Designing a nanobody against the ribonuclease P protein

The target is the ribonuclease P protein component from Bacillota: MKQYESLKKSGDFSLVYHQGQSKANRQLVMYIRENGLGKNRLGISVSKKIGNSVVRHRLTRVIREVYRLNKEELIQGLDIVVIARGGAKGKGYEDLKGSFFHLAGLHKIVKK

The starting nanobody, numbered sequentially along its chain: EVQLVESGGGLVQAGGSLRLSCVASGITSDLDYMAWYRQPPGNERDWVATILDDKLYYADSVKGRFTVSRDNAKNTLYLQMNSLEPEDTATYYCWDIEAFIWGQGTLVTVSS

The predicted pose of the binder on its target:
Amino acid sequence: MKQYESLKKSGDFSLVYHQGQSKANRQLVMYIRENGLGKNRLGISVSKKIGNSVVRHRLTRVIREVYRLNKEELIQGLDIVVIARGGAKGKGYEDLKGSFFHLAGLHKIVKK
Amino acid sequence: EVQLVESGGGLVQAGGSLRLSCVASGITSDLDYMAWYRQPPGNERDWVATILDDKLYYADSVKGRFTVSRDNAKNTLYLQMNSLEPEDTATYYCWDIEAFIWGQGTLVTVSS
Repeated sequence: MKQYESLKKSGDFSLVYHQGQSKANRQLVMYIRENGLGKNRLGISVSKKIGNSVVRHRLTRVIREVYRLNKEELIQGLDIVVIARGGAKGKGYEDLKGSFFHLAGLHKIVKK
Repeated sequence: EVQLVESGGGLVQAGGSLRLSCVASGITSDLDYMAWYRQPPGNERDWVATILDDKLYYADSVKGRFTVSRDNAKNTLYLQMNSLEPEDTATYYCWDIEAFIWGQGTLVTVSS
């Protein structure tokens, strides 16, 4: 947990959503915004529409782990919000890593 | 799968009021993460307001005049617009942050 920084304030989520850039695939939506802090912060949202709390907590844990283990591949200075969509249900680490980095690639935020 | 349909737009005199509706259909519930945008004639789409669970955020230009609410029983998001000004003339859109989908828009024209 302490190996990455979380986006915490609801107001910061609002800023990412309306001032940032966004891309989506079948599994995830990714919103990003420059934050001016020199470091990345991650927010994860899993819609109540996807399933019960067990399903949602599992998806949150897997996405968190994808980020935690691979965050050094990303450029810095971004607030990043990842939203799990219906296509993410039942997907494991490798599928969600692929989905995450597909969107990071579209955003051009993967380091050279 | 998800559709958003705005209604309630029209012609109104400056100082007047309108209430816009955004009816969601398909696999959506709660309307927990929604936004209103507007596009003035000949301009880009501007953010108006966001609802994130219980938290409401408004653009400075509409604070104190516009209010977002929702009725989950009707799958409807509302925008109450008071003290309308000619500068509020625009096509108004609702946006589902999680579903990543726009509505079709409803035109509001404010005359002096």

All structures and outcomes here are predicted rather than measured, and real binding may differ.

Problem: After T28N in the binder's CDR1, does it attach to the target better than before?

Solution: No, it is predicted to attach about as before. T28 only grazes the target's K49, while N28 rests against it. That closer contact seems to count for little, and the starting design remains the parent.

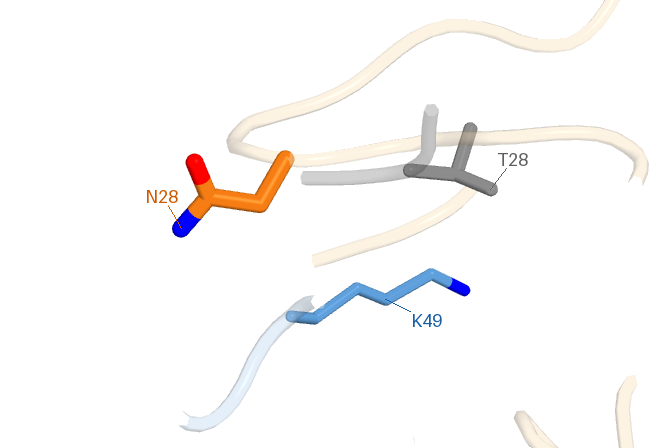
T28N beside target K49, with the old side chain in gray, the new one in orange and the target in blue. In every panel, a dashed line is a polar contact in that particular model; the text counts only contacts that most of the models share.

Problem: Does A99Y, in the binder's CDR3, weaken binding?

Solution: Yes, predicted binding falls sharply. The backbone of A99 hydrogen bonds to the target's R85, whereas the variant cannot be placed reliably on the target. Perhaps there is no room for so large a ring. Alanine stays.

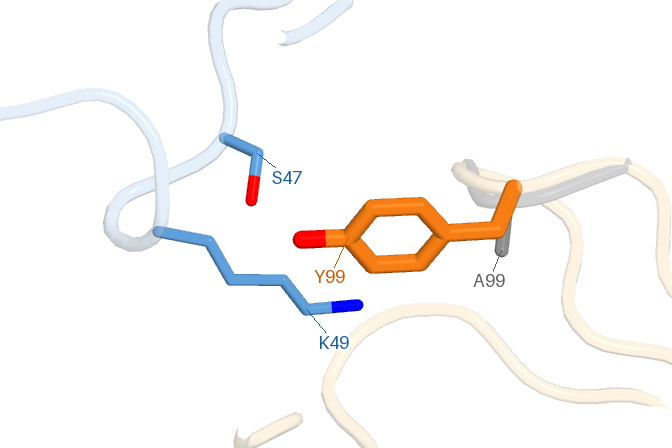
A99Y laid onto the parent's pose, with target S47 and K49.

Problem: Can you tell whether E98G, also in CDR3, improves or worsens binding?

Solution: It worsens it, by prediction. E98 lies against the target's S47 and I83, while G98 merely brushes target V29, I83 and R85. Removing the side chain gives up packing and may loosen the loop, so the swap is dropped.

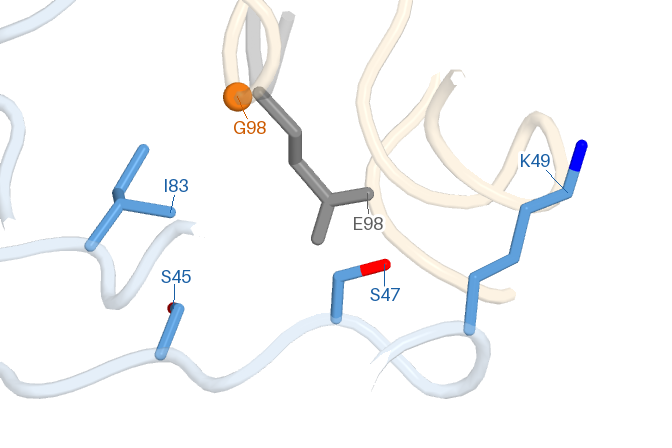
E98G with target S45, S47, K49 and I83.

Problem: Could L52T, in the binder's CDR2, weaken the interaction?

Solution: Yes, it is expected to weaken it greatly. L52 nestles against F13, S14 and Y17 on a target helix, and with threonine no dependable binding position emerges. A shorter, more polar side chain probably covers those aromatic rings poorly. Leucine stays.

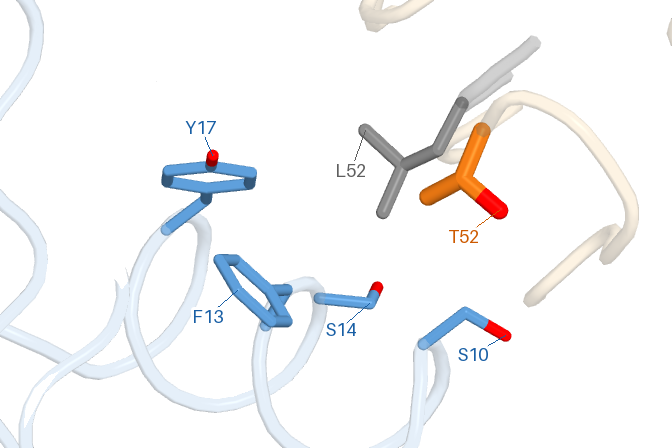
L52T with target S10, F13, S14 and Y17.

Problem: After Y57Q in CDR2, does the binder hold the target more or less avidly?

Solution: Apparently neither; modelled binding looks unchanged. Y57 lies along the target's S10, G11 and S14, hydrogen bonding to S10 and the G11 backbone. Q57 keeps only the contact with S14. However, the binder's T50 gains a hydrogen bond to that serine and its L52 reaches target S10, which may compensate. The parent keeps tyrosine.

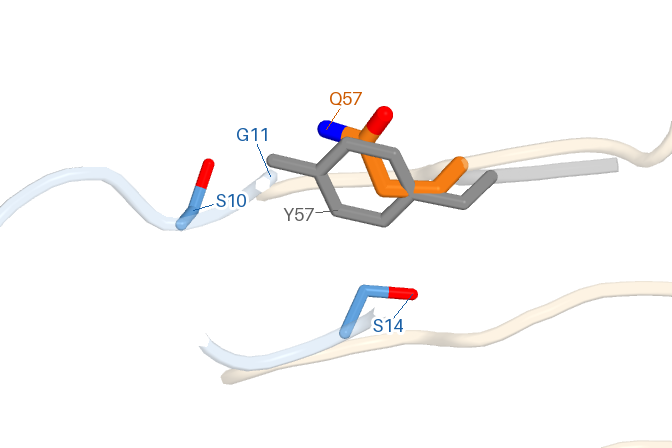
Y57Q with target S10, G11 and S14.

Problem: Would you say the binder attaches better after I97L in CDR3?

Solution: No, it is predicted to attach far less well. I97 sits against the target's Y17 and Y31, with a backbone hydrogen bond to Y31, but the variant has no convincing placement. Leucine is the same size and also hydrophobic, so the position of the branch may matter. Isoleucine stays.

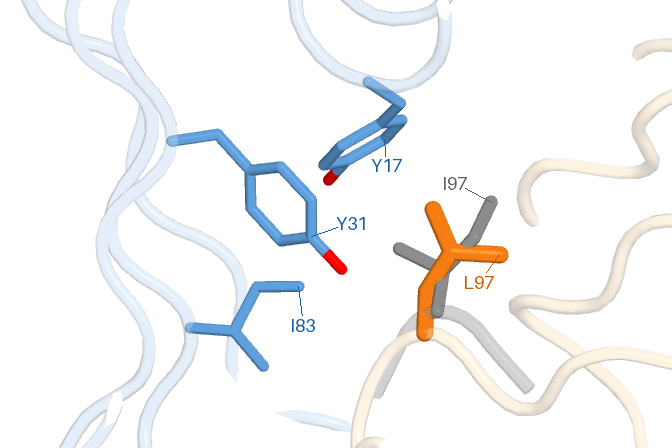
I97L with target Y17, Y31 and I83.

Problem: Does L52K, in the binder's CDR2, weaken binding?

Solution: Yes, the computed loss is large. Leucine's fit against target F13, S14 and Y17 gives way to an uncertain complex. Burying a charge on this largely aromatic patch is probably costly, and the swap is discarded.

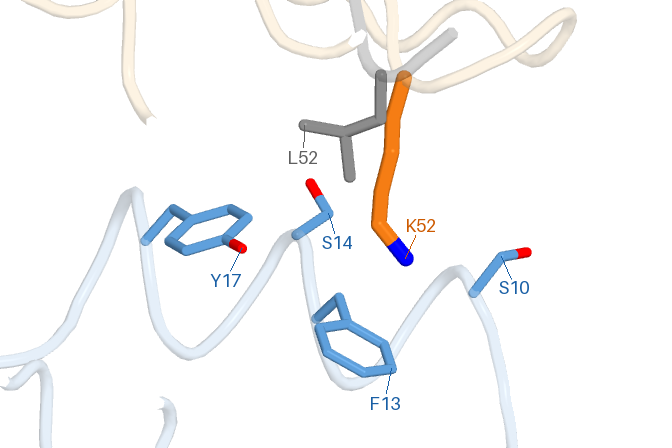
L52K with target S10, F13, S14 and Y17.

Problem: Does I97E, in the binder's CDR3, improve or worsen binding?

Solution: It worsens predicted binding severely. Where isoleucine meets the target's Y17 and Y31, glutamate yields no trustworthy arrangement. A carboxylate favors water and is likely a poor partner for those ring faces. The parent is unchanged.

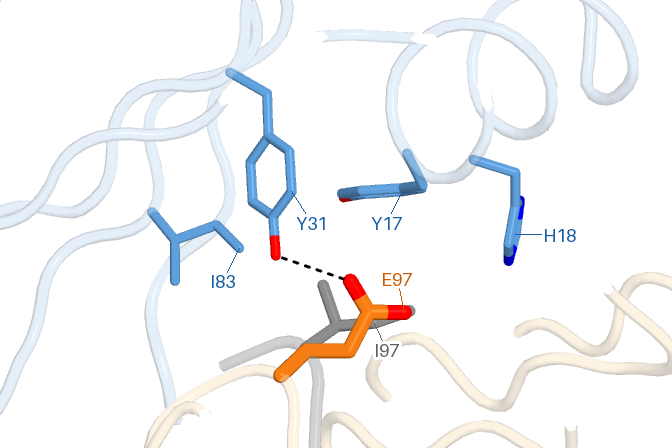
I97E with target Y17, H18, Y31 and I83.

Problem: Could Y33L, in the binder's CDR1, weaken the interaction?

Solution: Unlikely; it is predicted to strengthen it. Y33 just skims the target's S45, and L33 lightly touches target Y17, S45 and I83. Such faint contacts do not really explain the gain, though a smaller hydrophobic side chain may fit more easily here. This variant becomes the parent.

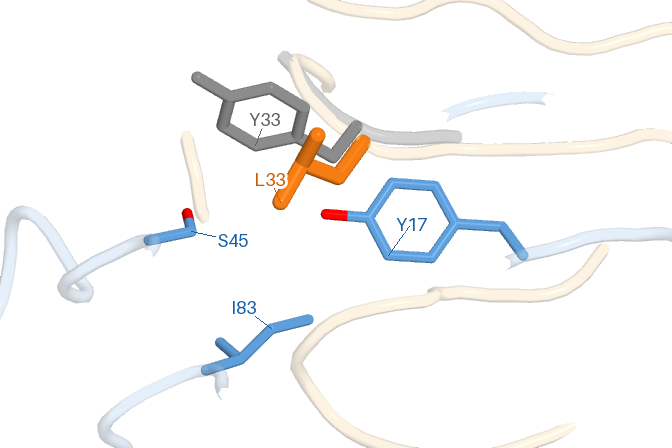
Y33L with target Y17, S45 and I83.

Problem: After F100G in CDR3, does the binder bind more or less avidly?

Solution: Much less avidly, the prediction suggests. F100 covers the target's S22, K23, A24 and V29, a surface made mostly of strands. G100 makes no lasting contact, and the backbone hydrogen bond from binder A99 to target R85 also disappears. This patch seems to need hydrophobic cover, and glycine is not kept.

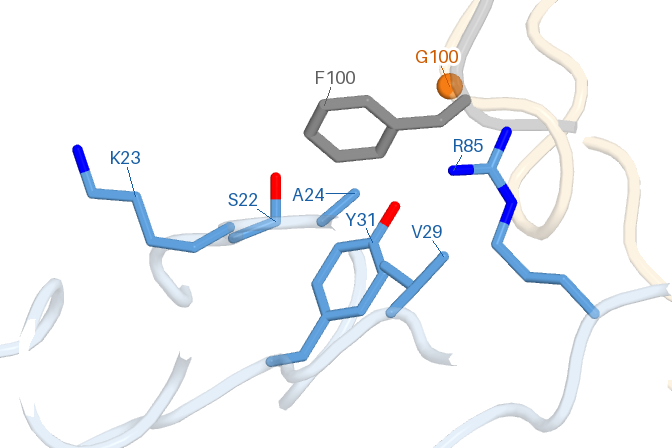
F100G with target S22, K23, A24, V29, Y31 and R85.

Problem: Does the binder attach better after Y57R in CDR2?

Solution: No, it is expected to attach less well. Like tyrosine, R57 hydrogen bonds to the target's S10 and lies against G11 and S14, but it loses the packing against S10 and the bond to the G11 backbone. A new contact between binder K55 and target S10 apparently fails to make up the difference. Tyrosine stays.

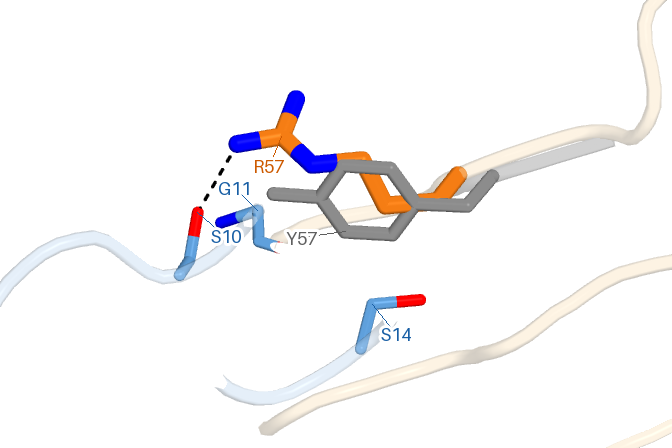
Y57R with target S10, G11 and S14.

Problem: Does E98K, in the binder's CDR3, weaken binding?

Solution: Yes, modelled binding is far weaker. In the parent, E98 hydrogen bonds to the target's S47 and leans on S47 and I83; with lysine, the binder's position is unresolved. Repulsion from the target's nearby K49 and R85 could explain why reversing the charge appears more damaging than removing it with glycine. Glutamate stays.

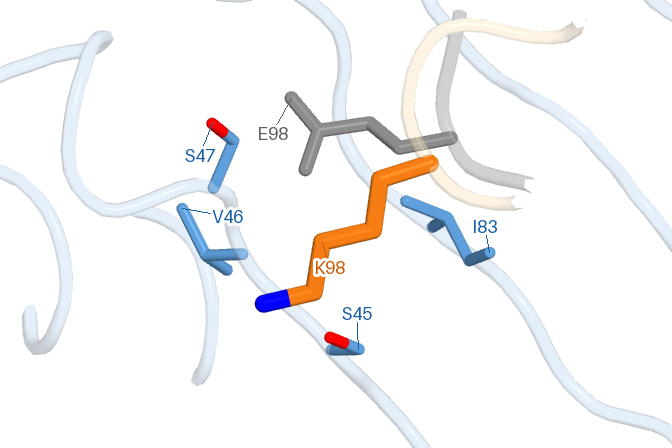
E98K with target S45, V46, S47 and I83.

Problem: Can you tell whether F100L, in the binder's CDR3, improves or worsens binding?

Solution: It improves predicted binding. L100 retains the target's S22 and V29 and trades K23 and A24 for Y31. Elsewhere, binder L33 settles against target I83, and salt bridges form from binder D53 to target K48 and from binder E98 to target K49. In exchange, E98 loses its packing against target S47, and binder A99 its backbone bond to target R85. Unlike glycine, leucine preserves hydrophobic cover, and its smaller bulk may let the binder seat better than phenylalanine does. The parent is now Y33L/F100L.

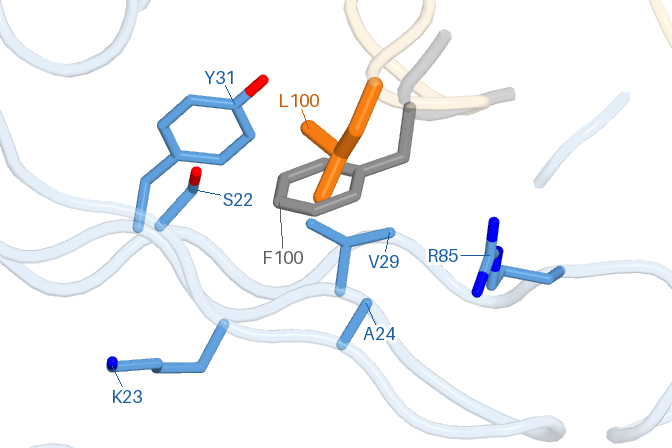
F100L with target S22, K23, A24, V29, Y31 and R85.

Problem: Could I97L, made in this new parent's CDR3, weaken the interaction?

Solution: Yes, a large loss is again predicted. This time L97 keeps isoleucine's contacts with target Y17 and Y31, including the backbone hydrogen bond, and binder Y57 even adds a bond to the backbone of target S10. The contacts do not explain the loss, but seeing it in two parents suggests a preference for isoleucine's shape. The swap is dropped.

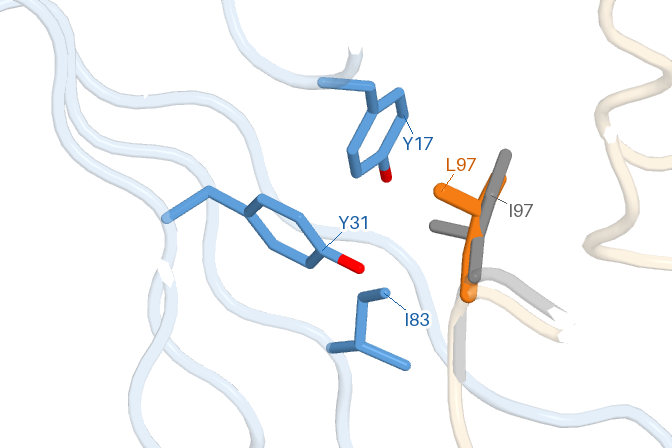
I97L in the Y33L/F100L parent, with target Y17, Y31 and I83.

Problem: After D30F in CDR1, does the binder bind more or less avidly?

Solution: More avidly, as computed. D30 hardly reaches the target's K48, whereas F30 lies against target K49, and binder E98 gains packing against target R85. Giving up an acid near lysines may look costly, but lysine also has a long hydrocarbon stem, which plausibly offers the ring a surface. The swap joins the parent.

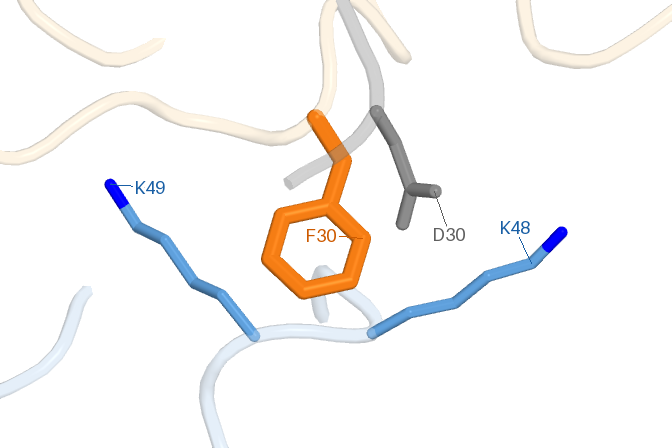
D30F with target K48 and K49.

Problem: Would you say the binder attaches better after L52F in CDR2?

Solution: No, it is predicted to attach far less well. F52 still meets the target's F13 and Y17 but exchanges S14 for S10. Binder D32 gains packing and a hydrogen bond at target S47, and binder K55 reaches target S10. Meanwhile, binder T50 loses its packing against target S14, and binder E98 its hydrogen bond to S47. The larger ring may push the interface out of its preferred fit. Leucine stays.

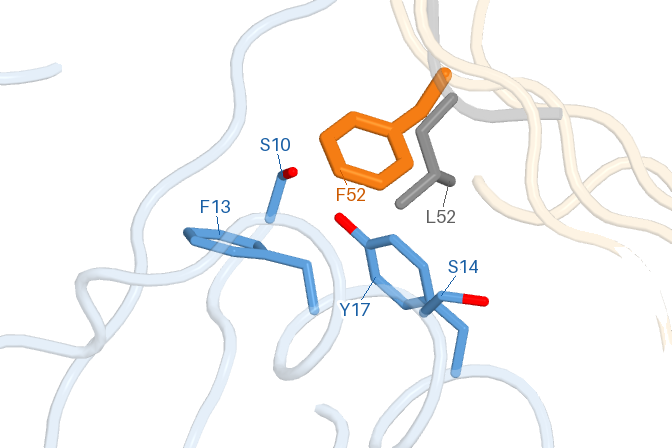
L52F with target S10, F13, S14 and Y17.

The best design is D30F/Y33L/F100L, with a confidently modelled interface and far better predicted binding than the start: EVQLVESGGGLVQAGGSLRLSCVASGITSFLDLMAWYRQPPGNERDWVATILDDKLYYADSVKGRFTVSRDNAKNTLYLQMNSLEPEDTATYYCWDIEALIWGQGTLVTVSS

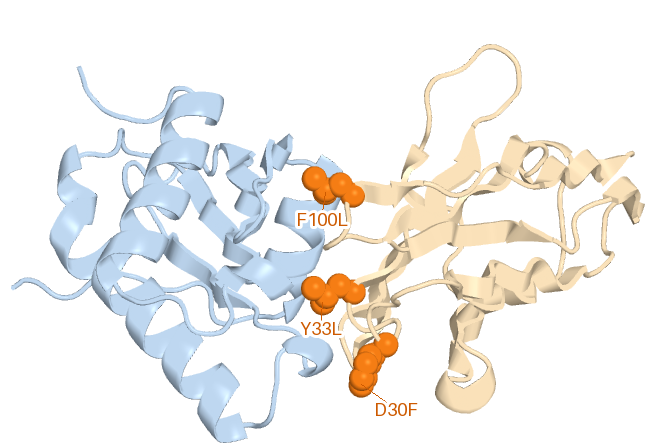
The final complex, with the target in pale blue, the binder in pale orange and the D30F/Y33L/F100L side chains as orange spheres.

What, then, does this target want? The predictions favor closely fitted aliphatic side chains: binder L52 against target F13, S14 and Y17, binder I97 against target Y17 and Y31, and binder L100 against target S22, V29 and Y31. In CDR1, they favor leucine at 33 beside target I83 and phenylalanine at 30 along target K49.

Among polar contacts, they favor glutamate at binder position 98, which in the final design bonds to target S47 and K49 and, through its backbone, R85. Binder Y57 suits the target helix at S10 and G11, although glutamine does about as well in the starting design and arginine does worse in a later parent.

The predictions argue against glycine at binder positions 98 and 100, a positive charge at 98, lysine or threonine at 52, glutamate at 97, and bulky rings at 52 or 99. Hydrophobicity alone does not appear to be enough, since at 97 even leucine is a poor substitute for isoleucine.